Scientist: How does the starting design, an 82-residue minibinder, sit on its target, a MOSC domain-containing protein from Betaproteobacteria?

Target: MTTIVSSVNVPGPADASGVQRLVPATGAVGVGLAGFAERMALHPVGEDPALADELALSHALFAYPTAHAPVWRTMRAQAGVAEPDAPLPPGSFDEHLALDGVQESQLWEGDLLRFPDCTLVVSVPRLPDARFNETLGFVHAAKMVAQSRWSGFWLSVRVPGTIAAGQAFELIPGPRATGVVELFRARTAKMRW

Starting binder: MKKFIEYIKKLIKHFEDGDEDFDEEDFDEILKEFKENNATEEDFKEIAKYILDHDKDYYRYLLYFIFLIYLKQNGLLGLLFR

Folding the sequences together gives this model.
Amino acid sequence: MTTIVSSVNVPGPADASGVQRLVPATGAVGVGLAGFAERMALHPVGEDPALADELALSHALFAYPTAHAPVWRTMRAQAGVAEPDAPLPPGSFDEHLALDGVQESQLWEGDLLRFPDCTLVVSVPRLPDARFNETLGFVHAAKMVAQSRWSGFWLSVRVPGTIAAGQAFELIPGPRATGVVELFRARTAKMRW
Amino acid sequence: MKKFIEYIKKLIKHFEDGDEDFDEEDFDEILKEFKENNATEEDFKEIAKYILDHDKDYYRYLLYFIFLIYLKQNGLLGLLFR
């Protein structure tokens, strides 16, 4: 019912080693057809670099459902890498958008997320990759993402504009031919050999 | 003991003996068994004890992950934070 972008995350300052992490933005962030102007975007694993322009449009922003966080916090505590009550900071899944009120099982390719000043389109799920292990801090995280299908999802941009944390959005059904979870299963089928 | 627990134990033993990866379908089957049988904390503990006796840390984490997902889907996750 209450669908909100709880955090909008952008590249933070590089550390002494030159590594950047996504951190919450303090105001509105511009959304172009390829996403945010500054990118520390996940690159689609195994994709042809010659398709970079097409992938930039279909993978403009990465979203992750906040509903999964309590389970991930508990798993991190069980793995000994976090205090039991430690919060997961925004950006812990390399997500540009932390979304309340939606999960992968409730979304189809082509569904619209209409914000006050931009409109986004549900694209494809993120494939499980070793980066999940790195950011969640334990070795089984990526496999558990694959098993749970809590992949998050990529968004393309229908109407450019701005987006800010705390904005409510409207979920507008598209054609609803193929669900995000169905796409995830199809795209990962060869990984189950 | 309950039949679904016996079934889950046999499934886990199959993968341990065969050294095979636990895939999406196996995950779904265990979660389905938990849900259809209204699995309790006591049921989870019994299966977890079986896994601990077989010295397989990954399967212990996987079972706990499945249990957490089961609790979340049934609106019971708050029980762990009280």

Colleague: The binder's fourth helix lays Tyr61, Tyr64, Phe65, Leu68 and Ile69 across a largely hydrophobic target patch around Val71, Met75 and Trp150. Binder Glu24 and Asp28, in the second helix, pair with target Arg149 and Arg185. All structures and outcomes here are computed, not measured.

Scientist: If Ile69 to Met were the only difference from the parent sequence, our best design so far, would predicted binding stay the same?

Colleague: No, it would drop sharply. Met keeps Ile's contact with target Trp150 and adds Ser148, but binder Glu24 stops packing against target Arg149, and binder Leu77 leaves target Pro70. The longer side chain may shift how the binder sits.

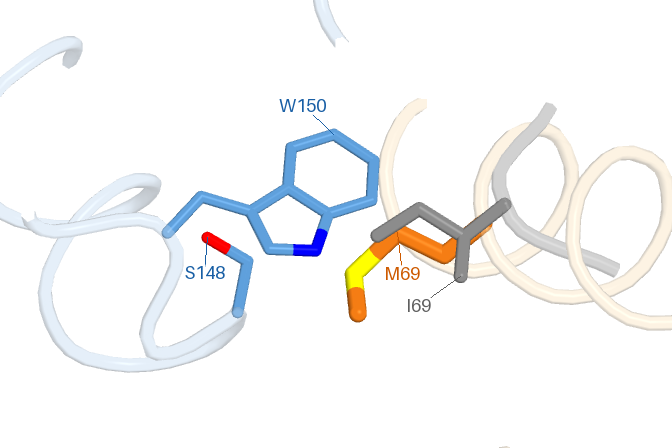
Ile69 to Met beside target Ser148 and Trp150, with the old side chain gray, the new one orange and target residues blue. Dashes in these pictures mark polar contacts in a single prediction; only those that persist from model to model count as bonds in the text.

Scientist: What are Phe65 to Tyr, Leu68 to His and Leu77 to Gln likely to do to binding?

Colleague: Likely diminish it greatly, with no reliable pose predicted. In the parent, Phe65 nestles among target Val71, Trp72, Met75, Met144, Ser148 and Trp150, with Leu68 and Leu77 covering neighboring surface. Each mutation adds polarity to a greasy contact, a plausible cost.

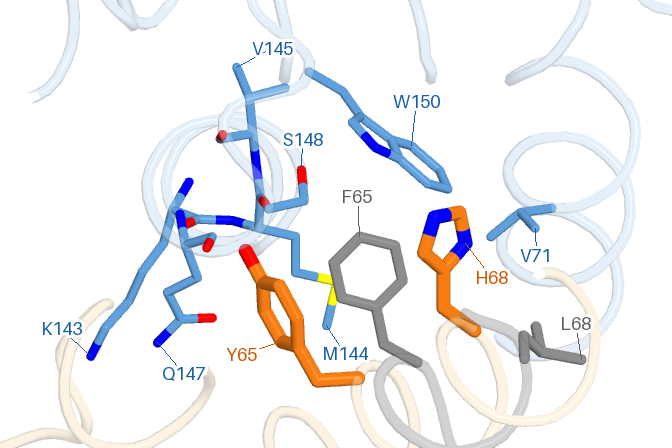
Phe65 to Tyr and Leu68 to His, overlaid on the parent's pose near target Val71, Met144 and Trp150.

Scientist: What's the expected outcome of Leu52 to Gln?

Colleague: Likely improved binding, so it joins the parent sequence. Neither side chain at this loop position makes steady target contact, and binder Glu24 loses its salt bridge to target Arg149. The contacts don't explain the gain.

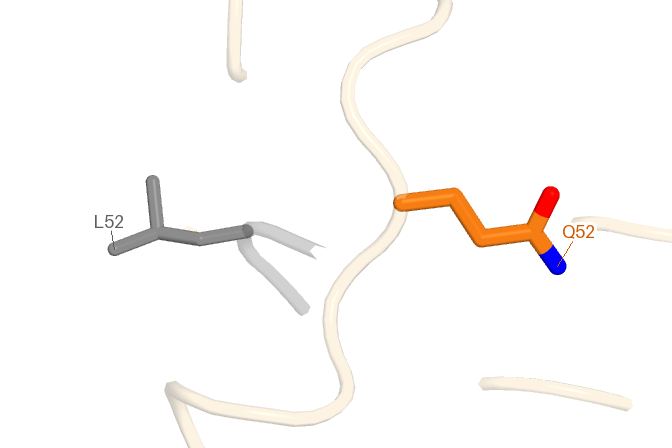
Leu52 to Gln, with the old binder overlaid on the new pose and no target residue close enough to draw.

Scientist: With Lys2 to Asn, Tyr58 to Ser and Phe65 to Leu, is binding tightened or loosened?

Colleague: Much loosened, by the look of the prediction, which finds no convincing placement. Lys2 has no steady target contact, but Tyr58 rests against target His140 and Lys143 and hydrogen-bonds to Gln147. Losing that ring and Phe65's together probably leaves too little packing.

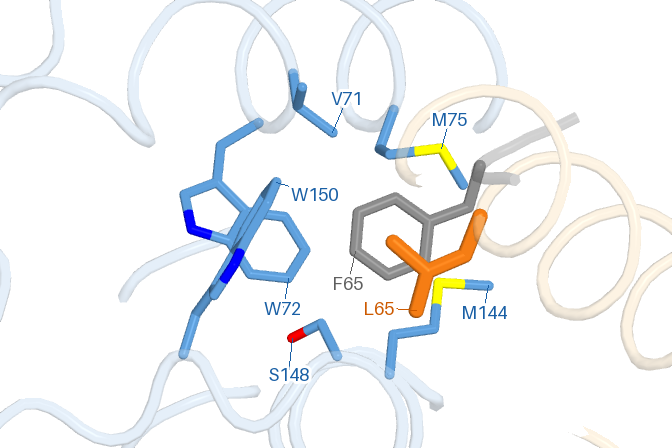
Phe65 to Leu among target Val71, Trp72, Met75, Met144 and Trp150.

Scientist: Quick check on Glu24 to Val, Glu25 to Asp and Tyr58 to Ser: gain, loss or wash?

Colleague: A large predicted loss, with the pose uncertain. The parent's Glu24 now pairs with target Arg185 and Arg192, and its Glu25 with Arg185. Val removes a charge, Asp shortens an acid's reach and Ser removes a ring. This trial can't separate their effects.

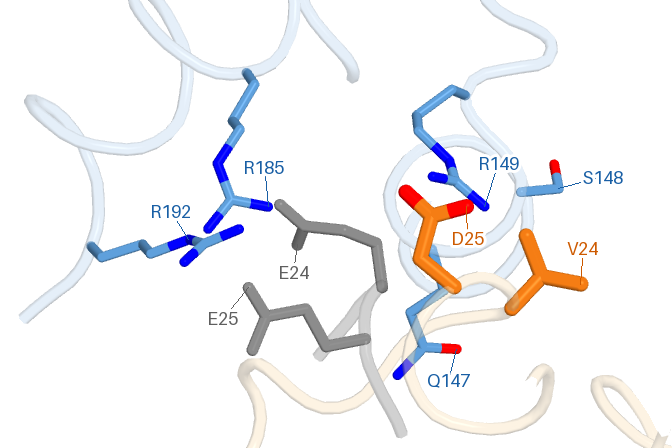
Glu24 to Val and Glu25 to Asp, overlaid on the parent's pose near target Arg149, Arg185 and Arg192.

Scientist: With Leu62 to His, Leu68 to Lys and Leu77 to Phe, would predicted binding stay the same?

Colleague: No, it would fall steeply, and no dependable pose emerges. His alters the packing against target Gln147, and Phe adds bulk by target Pro70. Lys brings charge where Leu68 covers target Val71, Thr74 and Met75, which may be hard to bury.

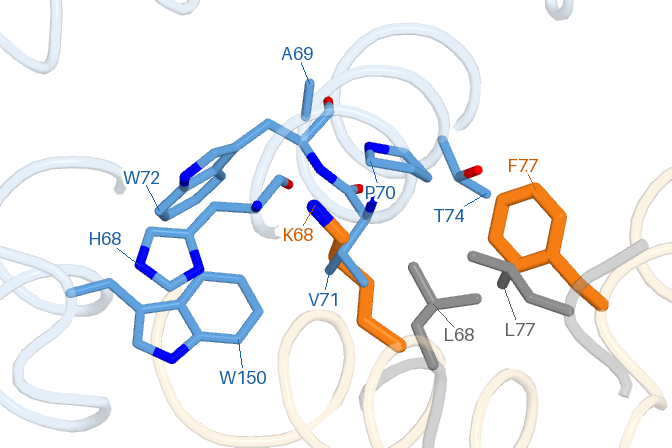
Leu68 to Lys and Leu77 to Phe, overlaid on the parent's pose near target Pro70, Val71 and Thr74.

Scientist: What are Asp57 to Glu, Tyr61 to Met and Arg82 to Gln likely to do?

Colleague: Likely diminish binding. Asp57 only grazes target His140, and Glu makes no steady contact, nor does either residue at binder position 82. Met61 keeps target Met75 and Ala79, trading Gln78 and Met144 for Phe138. No single mutation can be blamed.

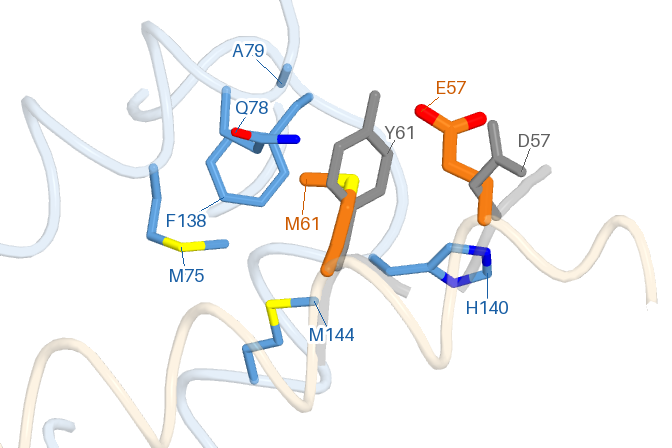
Tyr61 to Met and Asp57 to Glu near target Met75, Gln78, Ala79, Phe138 and His140.

Scientist: What should we expect from Glu24 to Val alone?

Colleague: Likely impaired binding. The salt bridges to target Arg185 and Arg192 vanish, and Val merely brushes Ala146, Gln147 and Arg149. This positively charged patch seems to favor an acid with enough reach.

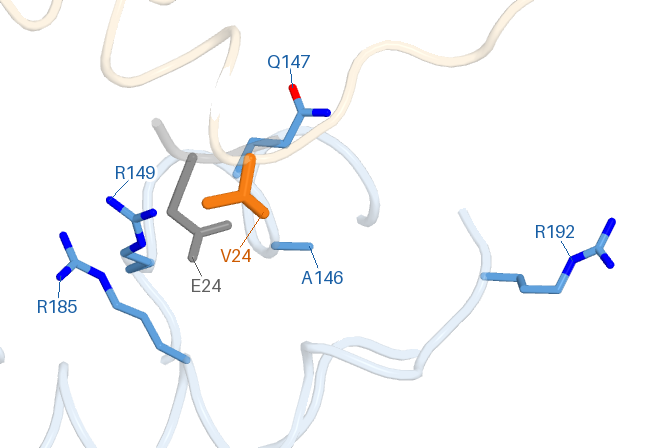
Glu24 to Val near target Gln147, Arg149, Arg185 and Arg192.

Scientist: Do Phe22 to Met, Phe65 to Tyr and Leu68 to Ala tighten or loosen binding?

Colleague: They loosen it considerably in the model, leaving the placement unresolved. Phe22 bonds to target Gln147 through its backbone, which Met could also do. Tyr adds a hydroxyl in hydrophobic surroundings, and Ala likely leaves a gap over target Val71 and Met75.

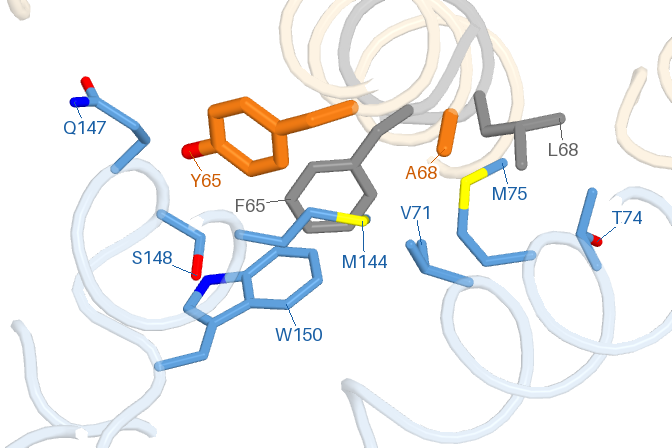
Phe65 to Tyr and Leu68 to Ala near target Val71, Thr74, Met75 and Trp150.

Scientist: Glu25 to Ile, Leu77 to Asn and Arg82 to Leu: gain, loss or wash?

Colleague: A heavy predicted loss, without a trustworthy pose. Ile cannot replace the salt bridge to target Arg185, and polar Asn seems a poor partner for target Pro70. Binder Arg82 has no steady contact to lose.

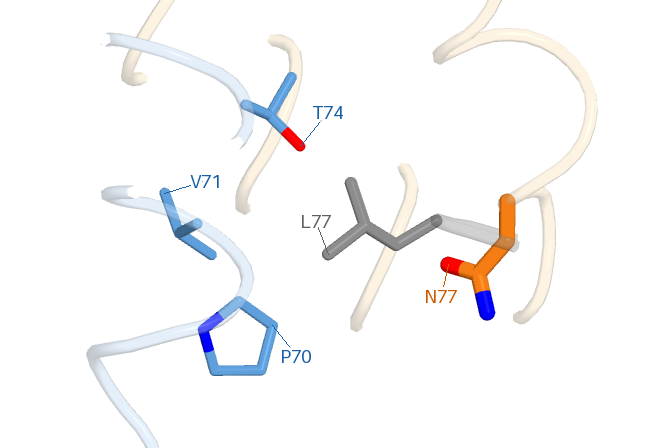
Leu77 to Asn near target Pro70, Val71 and Thr74.

Scientist: If Phe27 to Asn were the only difference, would predicted binding stay the same?

Colleague: No, it would decrease greatly, and the binder no longer finds a clear position. Phe27 lies against target Gln147 and Ser148. Although those are polar, a broad ring apparently serves better than a small amide, perhaps also by supporting the binder's fold.

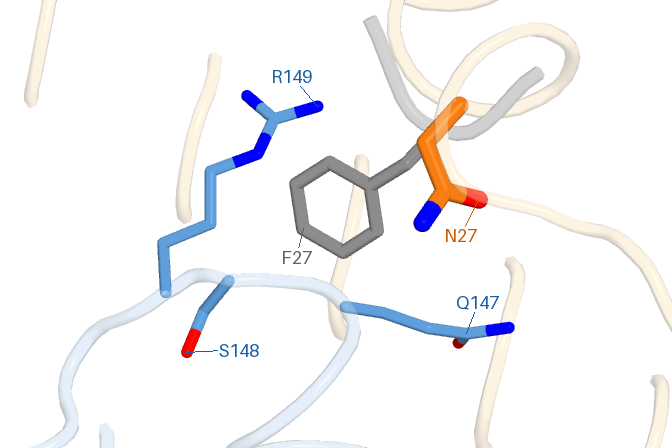
Phe27 to Asn beside target Gln147, Ser148 and Arg149.

Scientist: What's the likely effect of Ile69 to Met, Leu77 to Lys and Arg82 to Leu?

Colleague: Much weaker predicted binding, with the pose in doubt. Met by target Trp150 already fared badly alone, and Lys replaces the hydrophobic contact at target Pro70 with a charged side chain. Both could contribute.

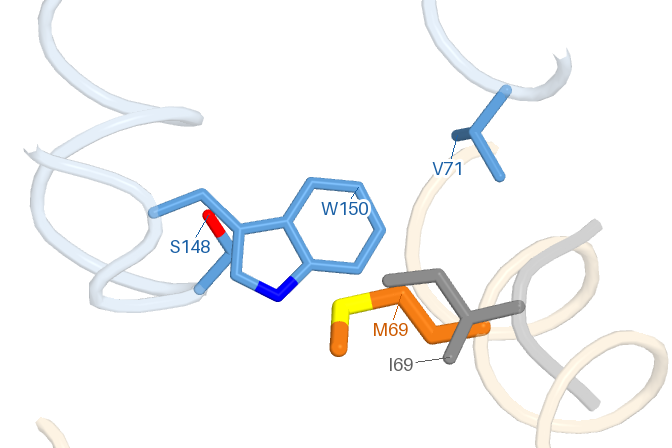
Ile69 to Met near target Val71, Ser148 and Trp150.

Scientist: Give me the expected outcome of Glu24 to Ala, Tyr58 to Phe and Leu68 to Tyr.

Colleague: Likely severely impaired binding, with no credible pose. Ala cannot pair with the target arginines, Phe lacks the hydroxyl for bonding to target Gln147, and Tyr may crowd target Val71 and Met75.

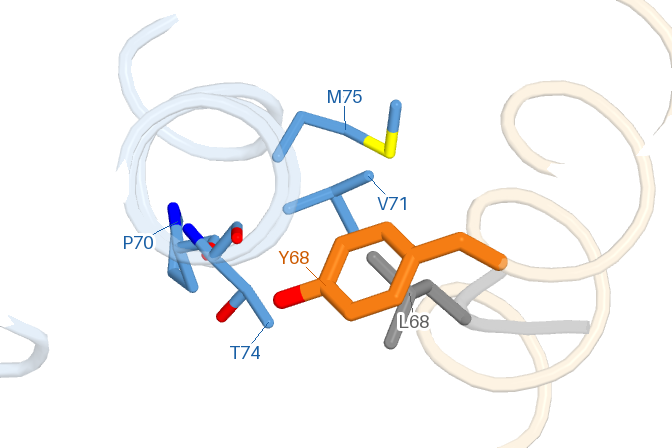
Leu68 to Tyr, overlaid on the parent's pose near target Pro70, Val71, Thr74 and Met75.

Scientist: With Tyr58 to Ser alone, is binding tightened or loosened?

Colleague: Loosened, the prediction suggests. The packing against target His140 and Lys143 goes, as does the hydrogen bond to Gln147. Ser has a hydroxyl too, but is evidently too short to deliver it.

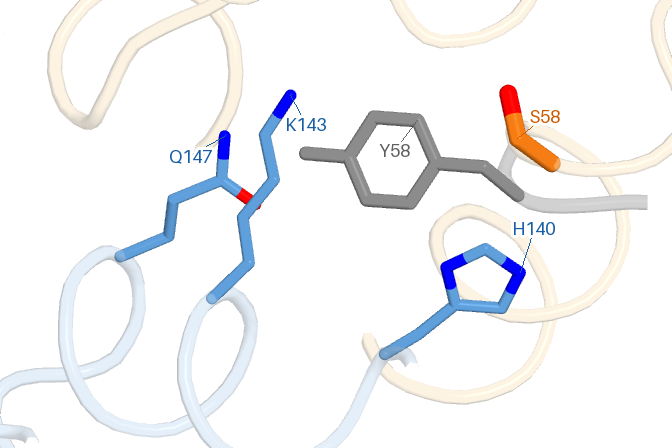
Tyr58 to Ser beside target His140, Lys143 and Gln147.

Scientist: Quick check on Asp23 to Ser, Tyr58 to Phe and Phe65 to Tyr: gain, loss or wash?

Colleague: A large predicted loss, and the placement is unreliable. Asp23 has only a glancing contact with target Arg192. The aromatic swaps remove a hydroxyl near target Gln147 and add one among hydrophobic residues, and either could hurt.

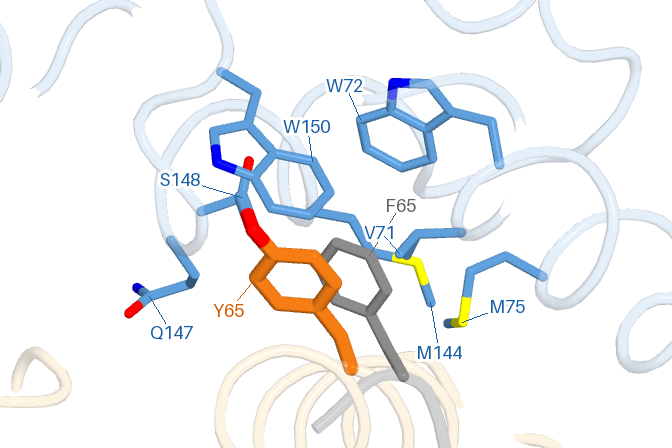
Phe65 to Tyr among target Val71, Trp72, Met75, Met144 and Trp150.

Scientist: With Phe22 to Met, Tyr61 to Met and Leu62 to Ser, would predicted binding stay the same?

Colleague: No, it would increase, and all three are carried forward. Met22 keeps the backbone hydrogen bond to target Gln147, and Ser62 hydrogen-bonds to that residue where Leu only packed. Met61 retains target Met75, Gln78 and Ala79 but loses Met144. Binder Asp21 gains packing and a salt bridge with target Lys143, and binder Ile69 reaches target Val71. The new bonds may help, but no mutation earns the credit alone.

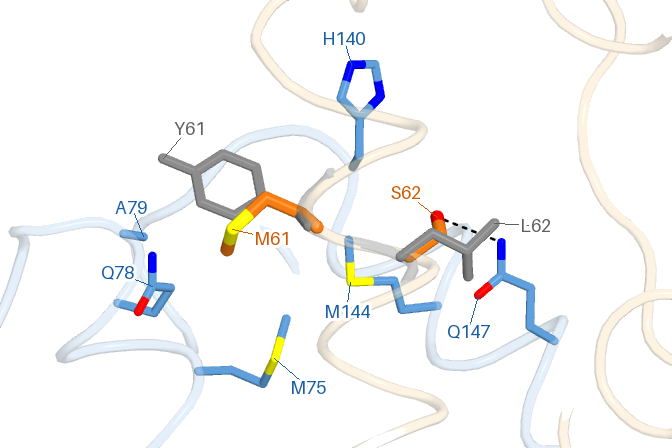
Tyr61 to Met and Leu62 to Ser near target Met75, Gln78, Ala79 and Gln147.

Scientist: Which design comes out best?

Colleague: That one, combining Leu52 to Gln, Phe22 to Met, Tyr61 to Met and Leu62 to Ser. It is predicted to bind far better than the start, with a confidently modelled interface.

Final binder: MKKFIEYIKKLIKHFEDGDEDMDEEDFDEILKEFKENNATEEDFKEIAKYIQDHDKDYYRMSLYFIFLIYLKQNGLLGLLFR

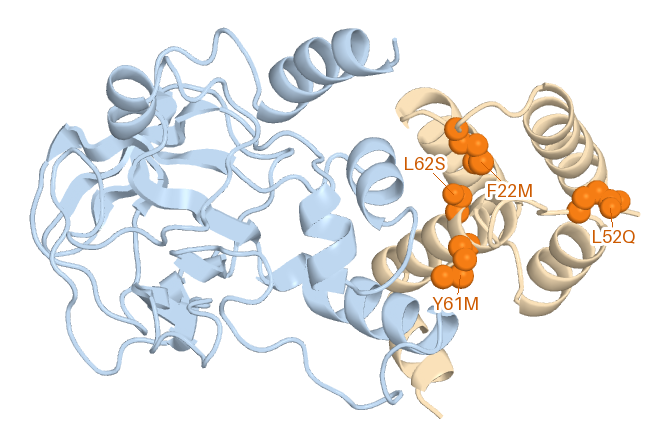
The final complex, with the target pale blue, the binder pale orange and side chains that differ from the start as orange spheres.

Scientist: So what does this target want from a binder?

Colleague: The predictions favor hydrophobic cover for the target patch around Val71, Met75 and Trp150, from binder Tyr64, Phe65, Leu68 and compact Ile69, with Leu77 against target Pro70. Around target Gln147, they favor binder Phe27 for packing and Tyr58 for both packing and hydrogen bonding. The best design adds Ser62's hydrogen bond there. Binder acids Asp21, Glu24 and Asp28 complement the target's lysine and arginines.

They argue against Met at binder position 69, shrinking Phe27 or Tyr58, and removing Glu24's charge. Polar or differently sized replacements for Phe65, Leu68 and Leu77 also look risky, though those were only tried in combination.